The target was MobC, a plasmid mobilization relaxosome protein from Bacteroidales.

Target sequence: MKANKRDRIVKVRLTNLEYEELTKASKSSKCMSDYFRQRVFRKGVGLIDPKEFIRSMDEICLEMKRIGNNINQLARYVNIHKEEVNQEVLNEVEKKMAEYVIMQDKLNVTWRKLMSIK

Starting nanobody, numbered sequentially along the chain: EVQLVESGGGLVQAGDSLRLSCTASGRTFFIFRMAWFRQAPGKEREFVSVIEKIRGSTDYADSVRGRFSISADSAKNTVYLQMNSLKPEDTAVYYCAVSNNINFWLGTPPSDFDHWGQGTQVTVSS

In silico complex, binder last:
């Protein structure tokens, strides 16, 4: 009836460097044992299902592509009707294009890091 | 709608340098990326280098990184490829390509590019 007693012990040999790293990493935890259990048996809140995260990122990239397509359509209109578009509007369009490119770059970097995780 | 004119190809010796140029004309306001690709006989067209016009960001294929340099003159809608320390395996037809699409997503496949030049031959003899 006492299913959750912690009555098993595991011993692990560590190098001095590994011990220092574990000590530093567990500093914010109640103790090393608590830190170890959180990392090994992590459940519930804060866990990200890698498959769901990748799918969510893919959906975000698709929406960014759709926004970029709309920007492409606006840019084509401006090019065709450039004599009818004042300079203040052109400056704002160029500003928004630069902001979009910055966001795209950040997403590409994030996605590249995600796809490189084993 | 957009025309690309390449120049600067030729026959050189291994270790030499060569500078390619490509000038875009026509509807050039919304050329967001300009790139170089190459195709050796019997191989698929492969990415060489790209420059993104809004921020000036550049990228290179690993096989040319450190040897090749891409740059652009926005006023002339011209992109350059400075090729240093040329090797026989750099022998190929070099193509200029441009994209009217602001979307720059993972990698630089040929399908991302809307307009292509006719190519200029680069031959590197040993």
């Amino acid at each position: 009836m006492k299913a959750n007693k912690r009555d098993r012990i595991v011993k692990v040999r560590l190098t001095n460097l590994e011990y220092e790293e574990l000590t530093k990493a567990s500093k914010s935890s109640k103790c090393m044992s608590d830190y170890f259990r959180q990392r090994v048996f992590r459940k519930g809140v804060g866990l990200i299902d890698p498959k769901e995260f990748i799918r969510s990122m893919d959906e975000i990239c698709l929406e960014m592509k759709r926004i970029g397509n709309n920007i492409n359509q606006l840019a084509r209109y401006v090019n065709i009707h450039k004599e009818e578009v004042n300079q203040e509007v052109l400056n704002e369009v160029e500003k928004k294009m630069a902001e979009y490119v910055i966001m795209q770059d950040k997403l590409n970097v994030t996605w590249r890091k995600l796809m490189s995780i084993k | 709608e957009v025309q690309l004119v390449e120049s600067g190809g030729g026959l050189v010796q291994a270790g030499d340098s060569l500078r390619l140029s490509c000038t875009a004309s026509g509807r050039t306001f919304f050329i967001f990326r300009m790139a170089w690709f190459r195709q050796a006989p019997g191989k698929e067209r492969e990415f060489v280098s790209v420059i993104e016009k809004i921020r000036g960001s550049t990228d290179y294929a690993d096989s040319v990184r450190g040897r090749f340099s891409i740059s652009a003159d926005s006023a002339k809608n011209t992109v350059y490829l400075q090729m240093n320390s040329l090797k026989p395996e750099d022998t190929a037809v070099y193509y200029c390509a441009v994209s009217n699409n602001i979307n720059f997503w993972l990698g630089t496949p040929p399908s991302d590019f809307d307009h292509w030049g006719q190519g200029t031959q680069v031959t590197v003899s040993s």

All structures and binding outcomes here were computed rather than measured.

The first variant modeled was N101L, in the binder's CDR3 loop, and it appeared to impair binding. The asparagine had hydrogen-bonded to target N72, which a leucine side chain cannot do. That loss may explain the result, though the variant had no reliable pose to confirm it.

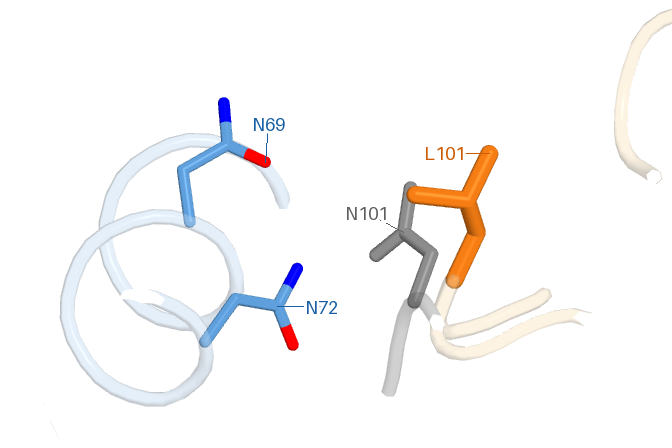
N101L laid onto the earlier design's pose near target N69 and N72, with the old side chain gray, the new one orange and target residues blue. Here and below, any dashes link polar atoms that lie close in one sampled model; the discussion ignores those that don't recur across predictions.

With I102N in place, the target was predicted to be engaged far worse than by the running best, still the starting design. This CDR3 isoleucine had nestled against target G68, I71, M97, Y100 and V101, while its backbone hydrogen-bonded to target N72 and Q104. The new pose was uncertain, but a polar amide probably suited that greasy patch poorly.

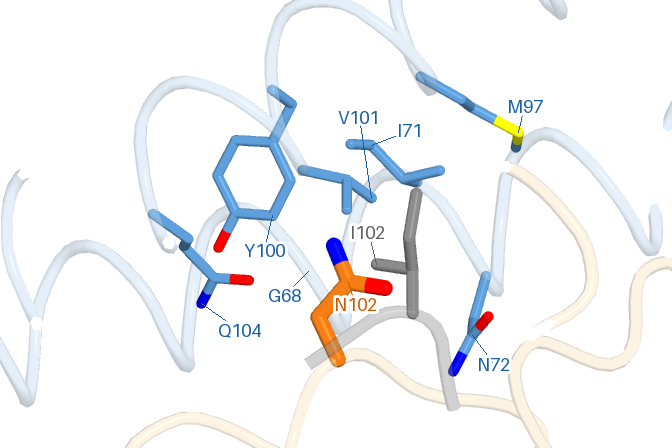
I102N with target G68, I71, N72, M97, Y100, V101 and Q104.

For F32Q, in CDR1, predicted affinity was essentially unaltered. The phenylalanine had rested on target M97, whereas glutamine only grazed target M97 and V101, suggesting that the ring contributed little. The edit was not kept.

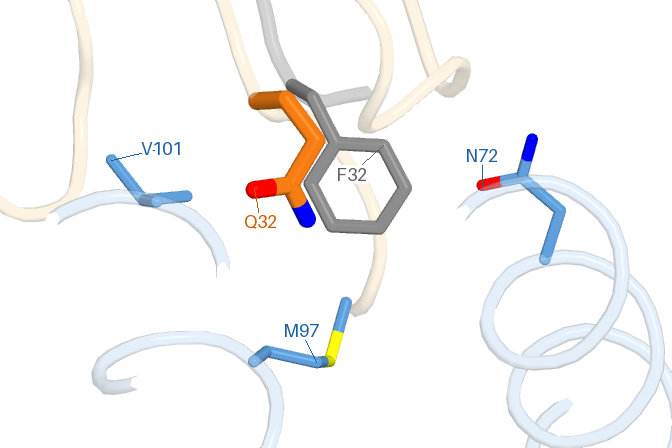
F32Q with target N72, M97 and V101.

Next came N103G, in CDR3, and computed affinity worsened sharply. The asparagine had lain against target K65 and G68, hydrogen-bonding to the target's K65 backbone, N69 and Y100. Glycine has no side chain to do this and may also have loosened the loop. No dependable pose emerged.

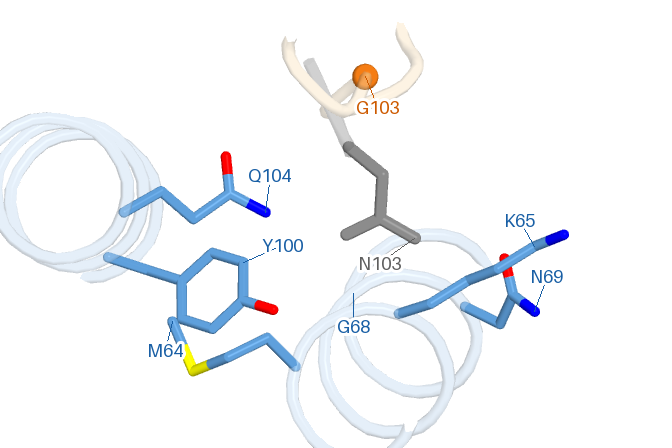
N103G with target K65, G68, N69 and Y100.

Bearing N103P instead, the binder was predicted to bind less strongly than the running best, and its placement was again unclear. Proline stiffens a backbone where glycine frees it, so the likeliest common cause was the missing amide and its hydrogen bonds.

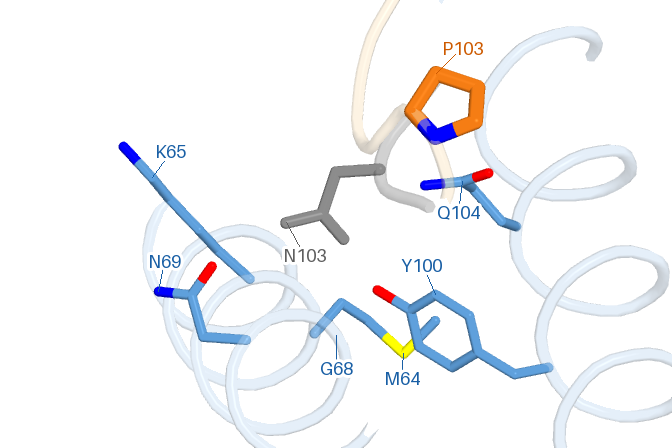
N103P with target K65, G68, N69 and Y100.

I54M, in the binder's CDR2, was expected to raise affinity. Methionine touched target M97, A98 and V101, just as isoleucine had, while binder E52 gained contact with target V101 and binder F104 with target Q104. The flexible, unbranched side chain may have let the loops settle closer. This variant became the running best.

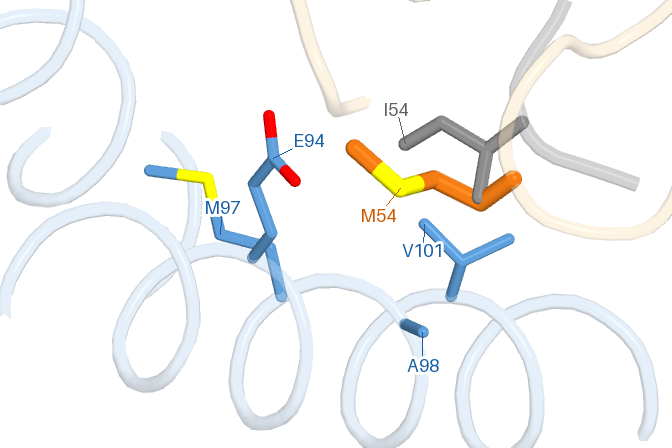
I54M with target E94, M97, A98 and V101.

Modeled on that background, N103R/F104D appeared to impair binding severely and gave no trustworthy pose. Arginine replaced the compact hydrogen-bonding asparagine in CDR3, while aspartate put a charge where the neighboring ring had met target V101 and Q104. Either edit could have been responsible.

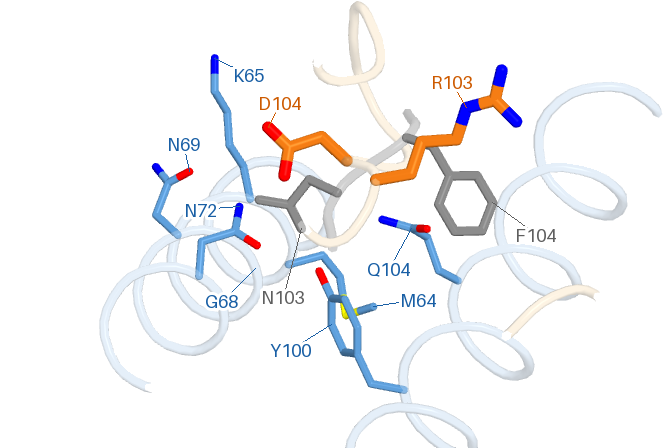
N103R/F104D with target K65, G68, N69, Y100 and Q104.

With F104P in place, predicted engagement was worse than for the running best. Besides its ring contacts, binder F104 had made backbone hydrogen bonds to target Q104 and N108. Proline removes both the aromatic ring and the backbone NH, so it plausibly disturbed both kinds of contact, although the pose was unresolved.

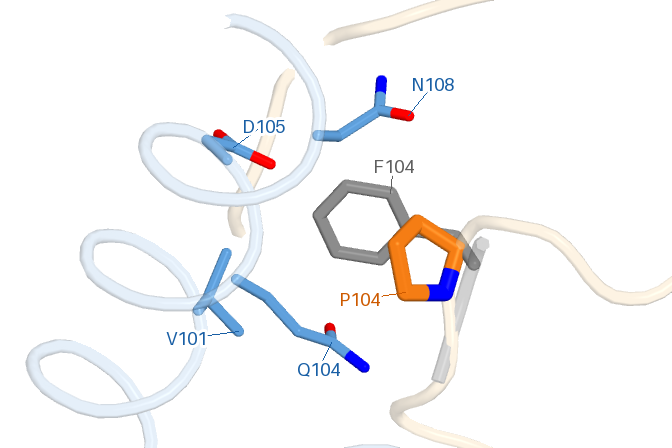
F104P with target V101, Q104, D105 and N108.

For M54P, computed affinity was compromised. Proline still met target A98 and V101 but no longer reached target M97, and binder R55 lost its contact with target V101. This CDR2 position seemed to need the longer hydrophobic reach of isoleucine or methionine, and M54 stayed.

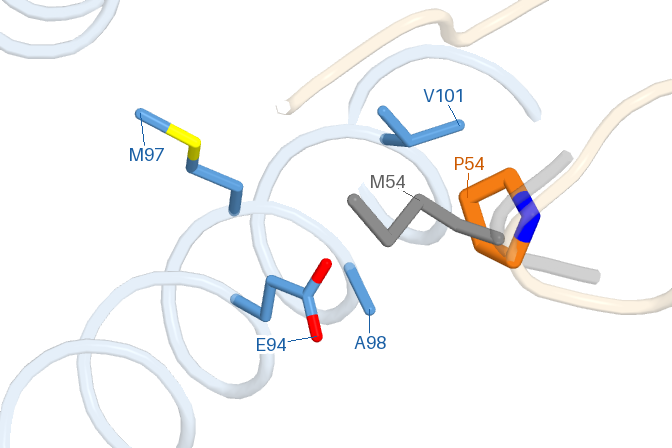
M54P with target E94, M97, A98 and V101.

N103G was then tried on the M54 background, and predicted affinity fell steeply. As before, there was no credible pose without the side chain that had linked the target's K65 backbone, N69 and Y100. The gain in CDR2 apparently could not make up for it.

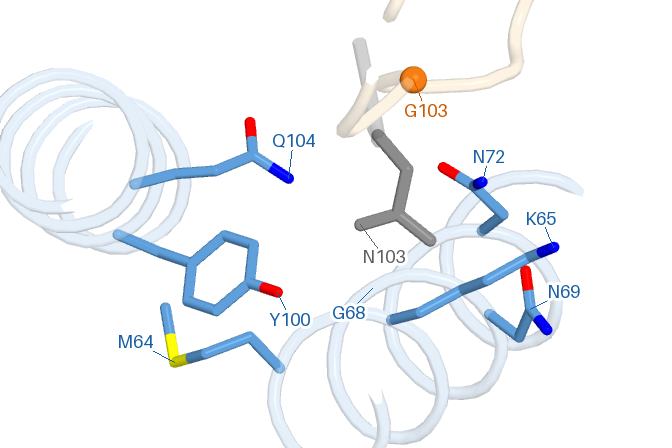
N103G with target K65, G68, N69, N72 and Y100.

Carrying N101H/I102Y, the binder was predicted to bind far less strongly and could not be placed with confidence. Histidine may have disrupted the hydrogen bond to target N72, and tyrosine may have been too bulky for the isoleucine's spot beside target G68 and I71. Their effects could not be separated.

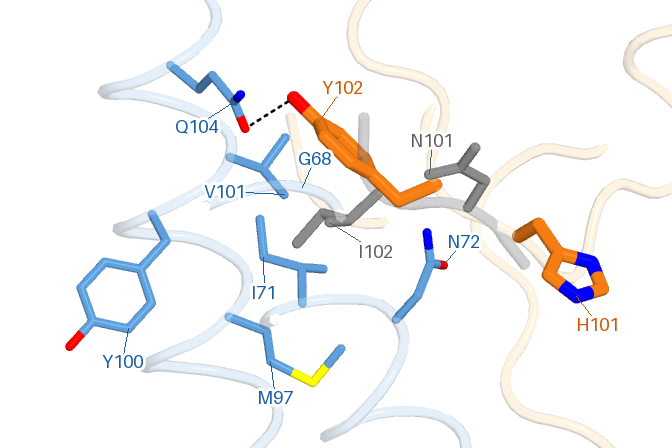
N101H/I102Y with target G68, I71, N72, M97 and Y100.

F30N/W105F was expected to raise affinity, and it became the running best. In CDR1, phenylalanine had contacted target A75, V78, V93 and M97. Asparagine instead sat against target A75 and N79, hydrogen-bonding to the latter. Binder F29 picked up target A75 and M97, perhaps using the vacated space, and binder R27 gained a backbone hydrogen bond to target N79.

In CDR3, tryptophan had touched target C61, N108 and W111, whereas the smaller phenylalanine lay against target M64, K65, Q104 and N108. Either rearrangement, or both, could have supplied the gain.

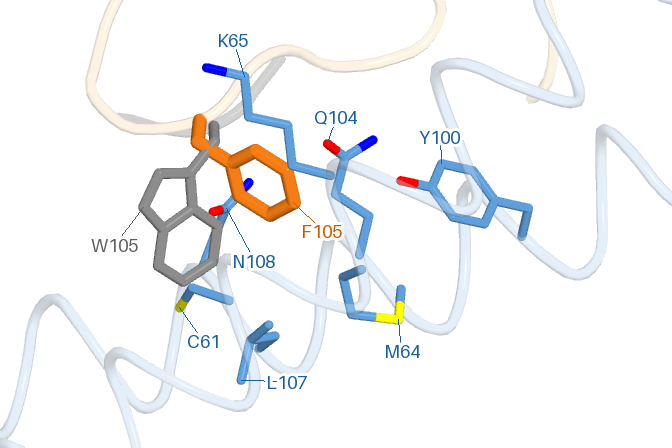
W105F with target C61, M64, K65, Q104 and N108.

When R27G/R55L was modeled, it appeared to enhance binding. In CDR1, arginine had contacted target N79 and I80, while glycine only brushed N79. Binder T28 now made the backbone hydrogen bond to that target residue, and binder N30 lost its own bond to it. In CDR2, leucine gave up a salt bridge with target D105 but kept contact with target V101 and I102, nonpolar residues that plausibly suited it. Neither edit was tested alone, and both were carried forward.

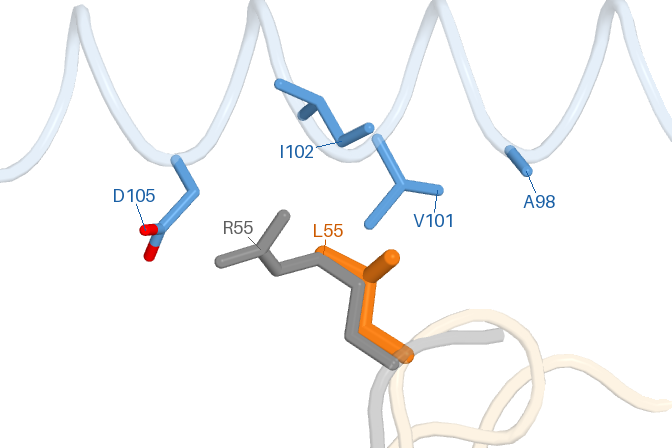
R55L with target A98, V101, I102 and D105.

With N30Y/T108Y in place, modeled engagement was far worse than for the running best. Binder Y30 kept target A75 but traded target N79 for M97, and binder F29 lost target A75, N79 and V93. Binder position 108, in CDR3, made no stable contact before or after, though binder L106 gained a backbone hydrogen bond to target N108. The contacts did not establish which edit caused so large a drop.

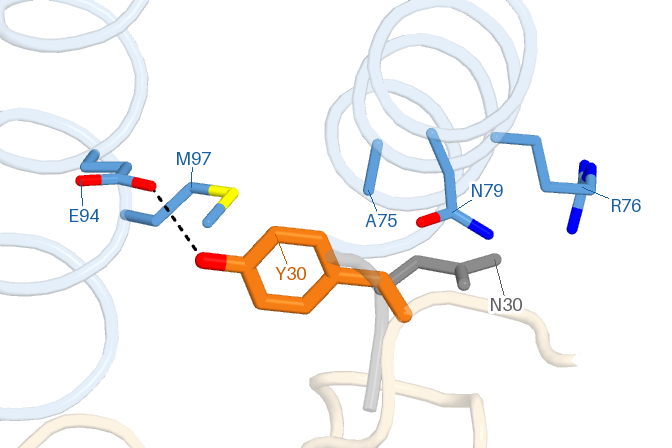
N30Y with target A75, R76, N79, E94 and M97.

For N30Y/S57T, predicted affinity was heavily compromised. Binder N30 had rested on target A75 and N79, while S57, in CDR2, had no lasting contact with the target. With no reliable pose for the variant, the cause remained unclear.

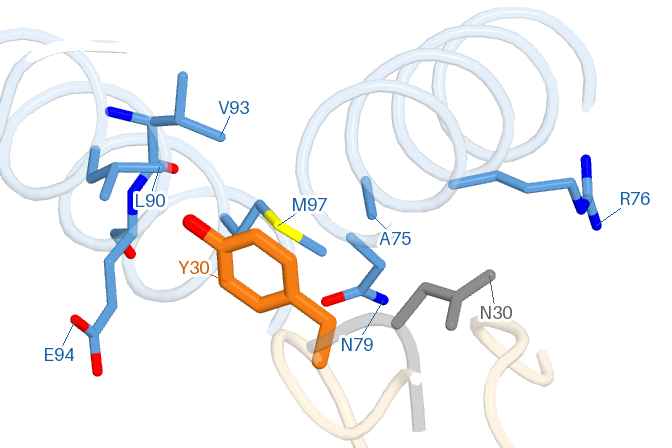
N30Y with target A75, N79, L90, V93, E94 and M97.

Next came N100A, in CDR3, and computed affinity was roughly maintained. Both side chains only skimmed target N72, so there was probably little to lose. Binder N30 gained contact with target R76 to no evident benefit, and the edit was not kept.

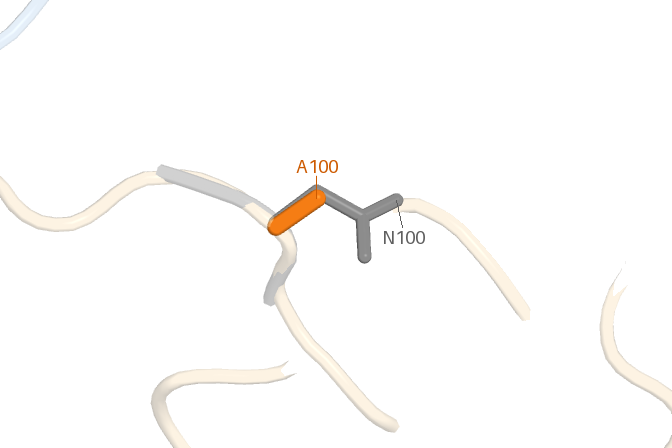
N100A, with no target residue close enough to be drawn.

Bearing N30Y/L106F, the binder was predicted to bind about as strongly as the running best, which stayed in place. Binder Y30 touched target A75, N79 and M97 and hydrogen-bonded to target E94, while binder F29 gained target R76 but lost A75, V78 and N79. In CDR3, phenylalanine leaned on target W111 as leucine had. Tyrosine at binder position 30 was therefore tolerable in this pairing, perhaps because its new contacts or L106F offset what F29 lost.

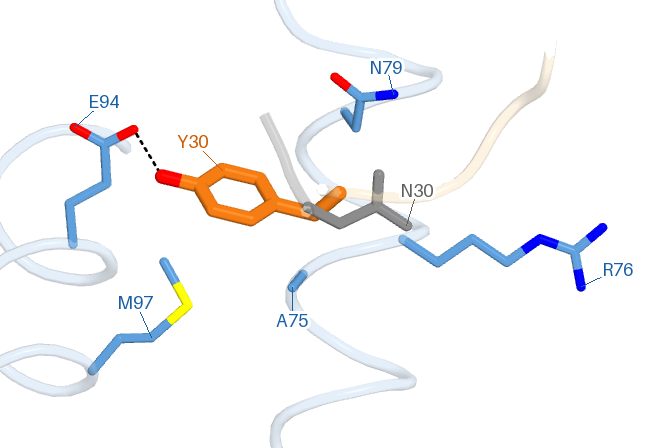
N30Y with target A75, R76, N79, E94 and M97.

The best design overall carried R27G/F30N/I54M/R55L/W105F. It was predicted to bind far better than the start, with moderate confidence in its modeled interface.

Final sequence: EVQLVESGGGLVQAGDSLRLSCTASGGTFNIFRMAWFRQAPGKEREFVSVIEKMLGSTDYADSVRGRFSISADSAKNTVYLQMNSLKPEDTAVYYCAVSNNINFFLGTPPSDFDHWGQGTQVTVSS

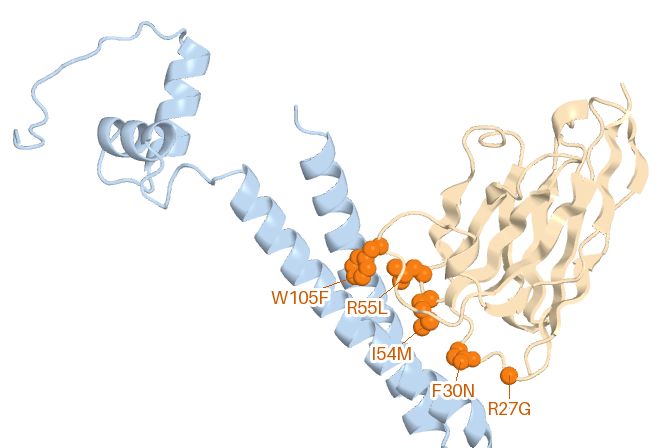
The whole final complex, with the target pale blue, the binder pale orange and side chains that differ from the start as orange spheres.

Against this helical face of MobC, the predictions favored a binder anchored by CDR3. That meant asparagine at 101 for target N72, isoleucine at 102 for the hydrophobic patch around target I71 and M97, and asparagine at 103 for target K65, N69 and Y100. It also meant phenylalanine at 104, with a backbone able to bond to target Q104 and N108. Every variant that altered this stretch fared worse.

Around that core, the predictions favored a flexible hydrophobic side chain at binder position 54, reaching target M97. Leucine at 55, phenylalanine at 105, glycine at 27 and asparagine at 30 were supported only as parts of pairs. In the final model, binder F29 spread across the target from A75 and V78 to L90 and M97, and binder L106 covered target W111. Binder positions 32 and 100 tolerated the edits tried. The predictions argued against proline at binder positions 54, 103 or 104, glycine at 103 and a polar side chain at 102, and for caution with tyrosine at 30.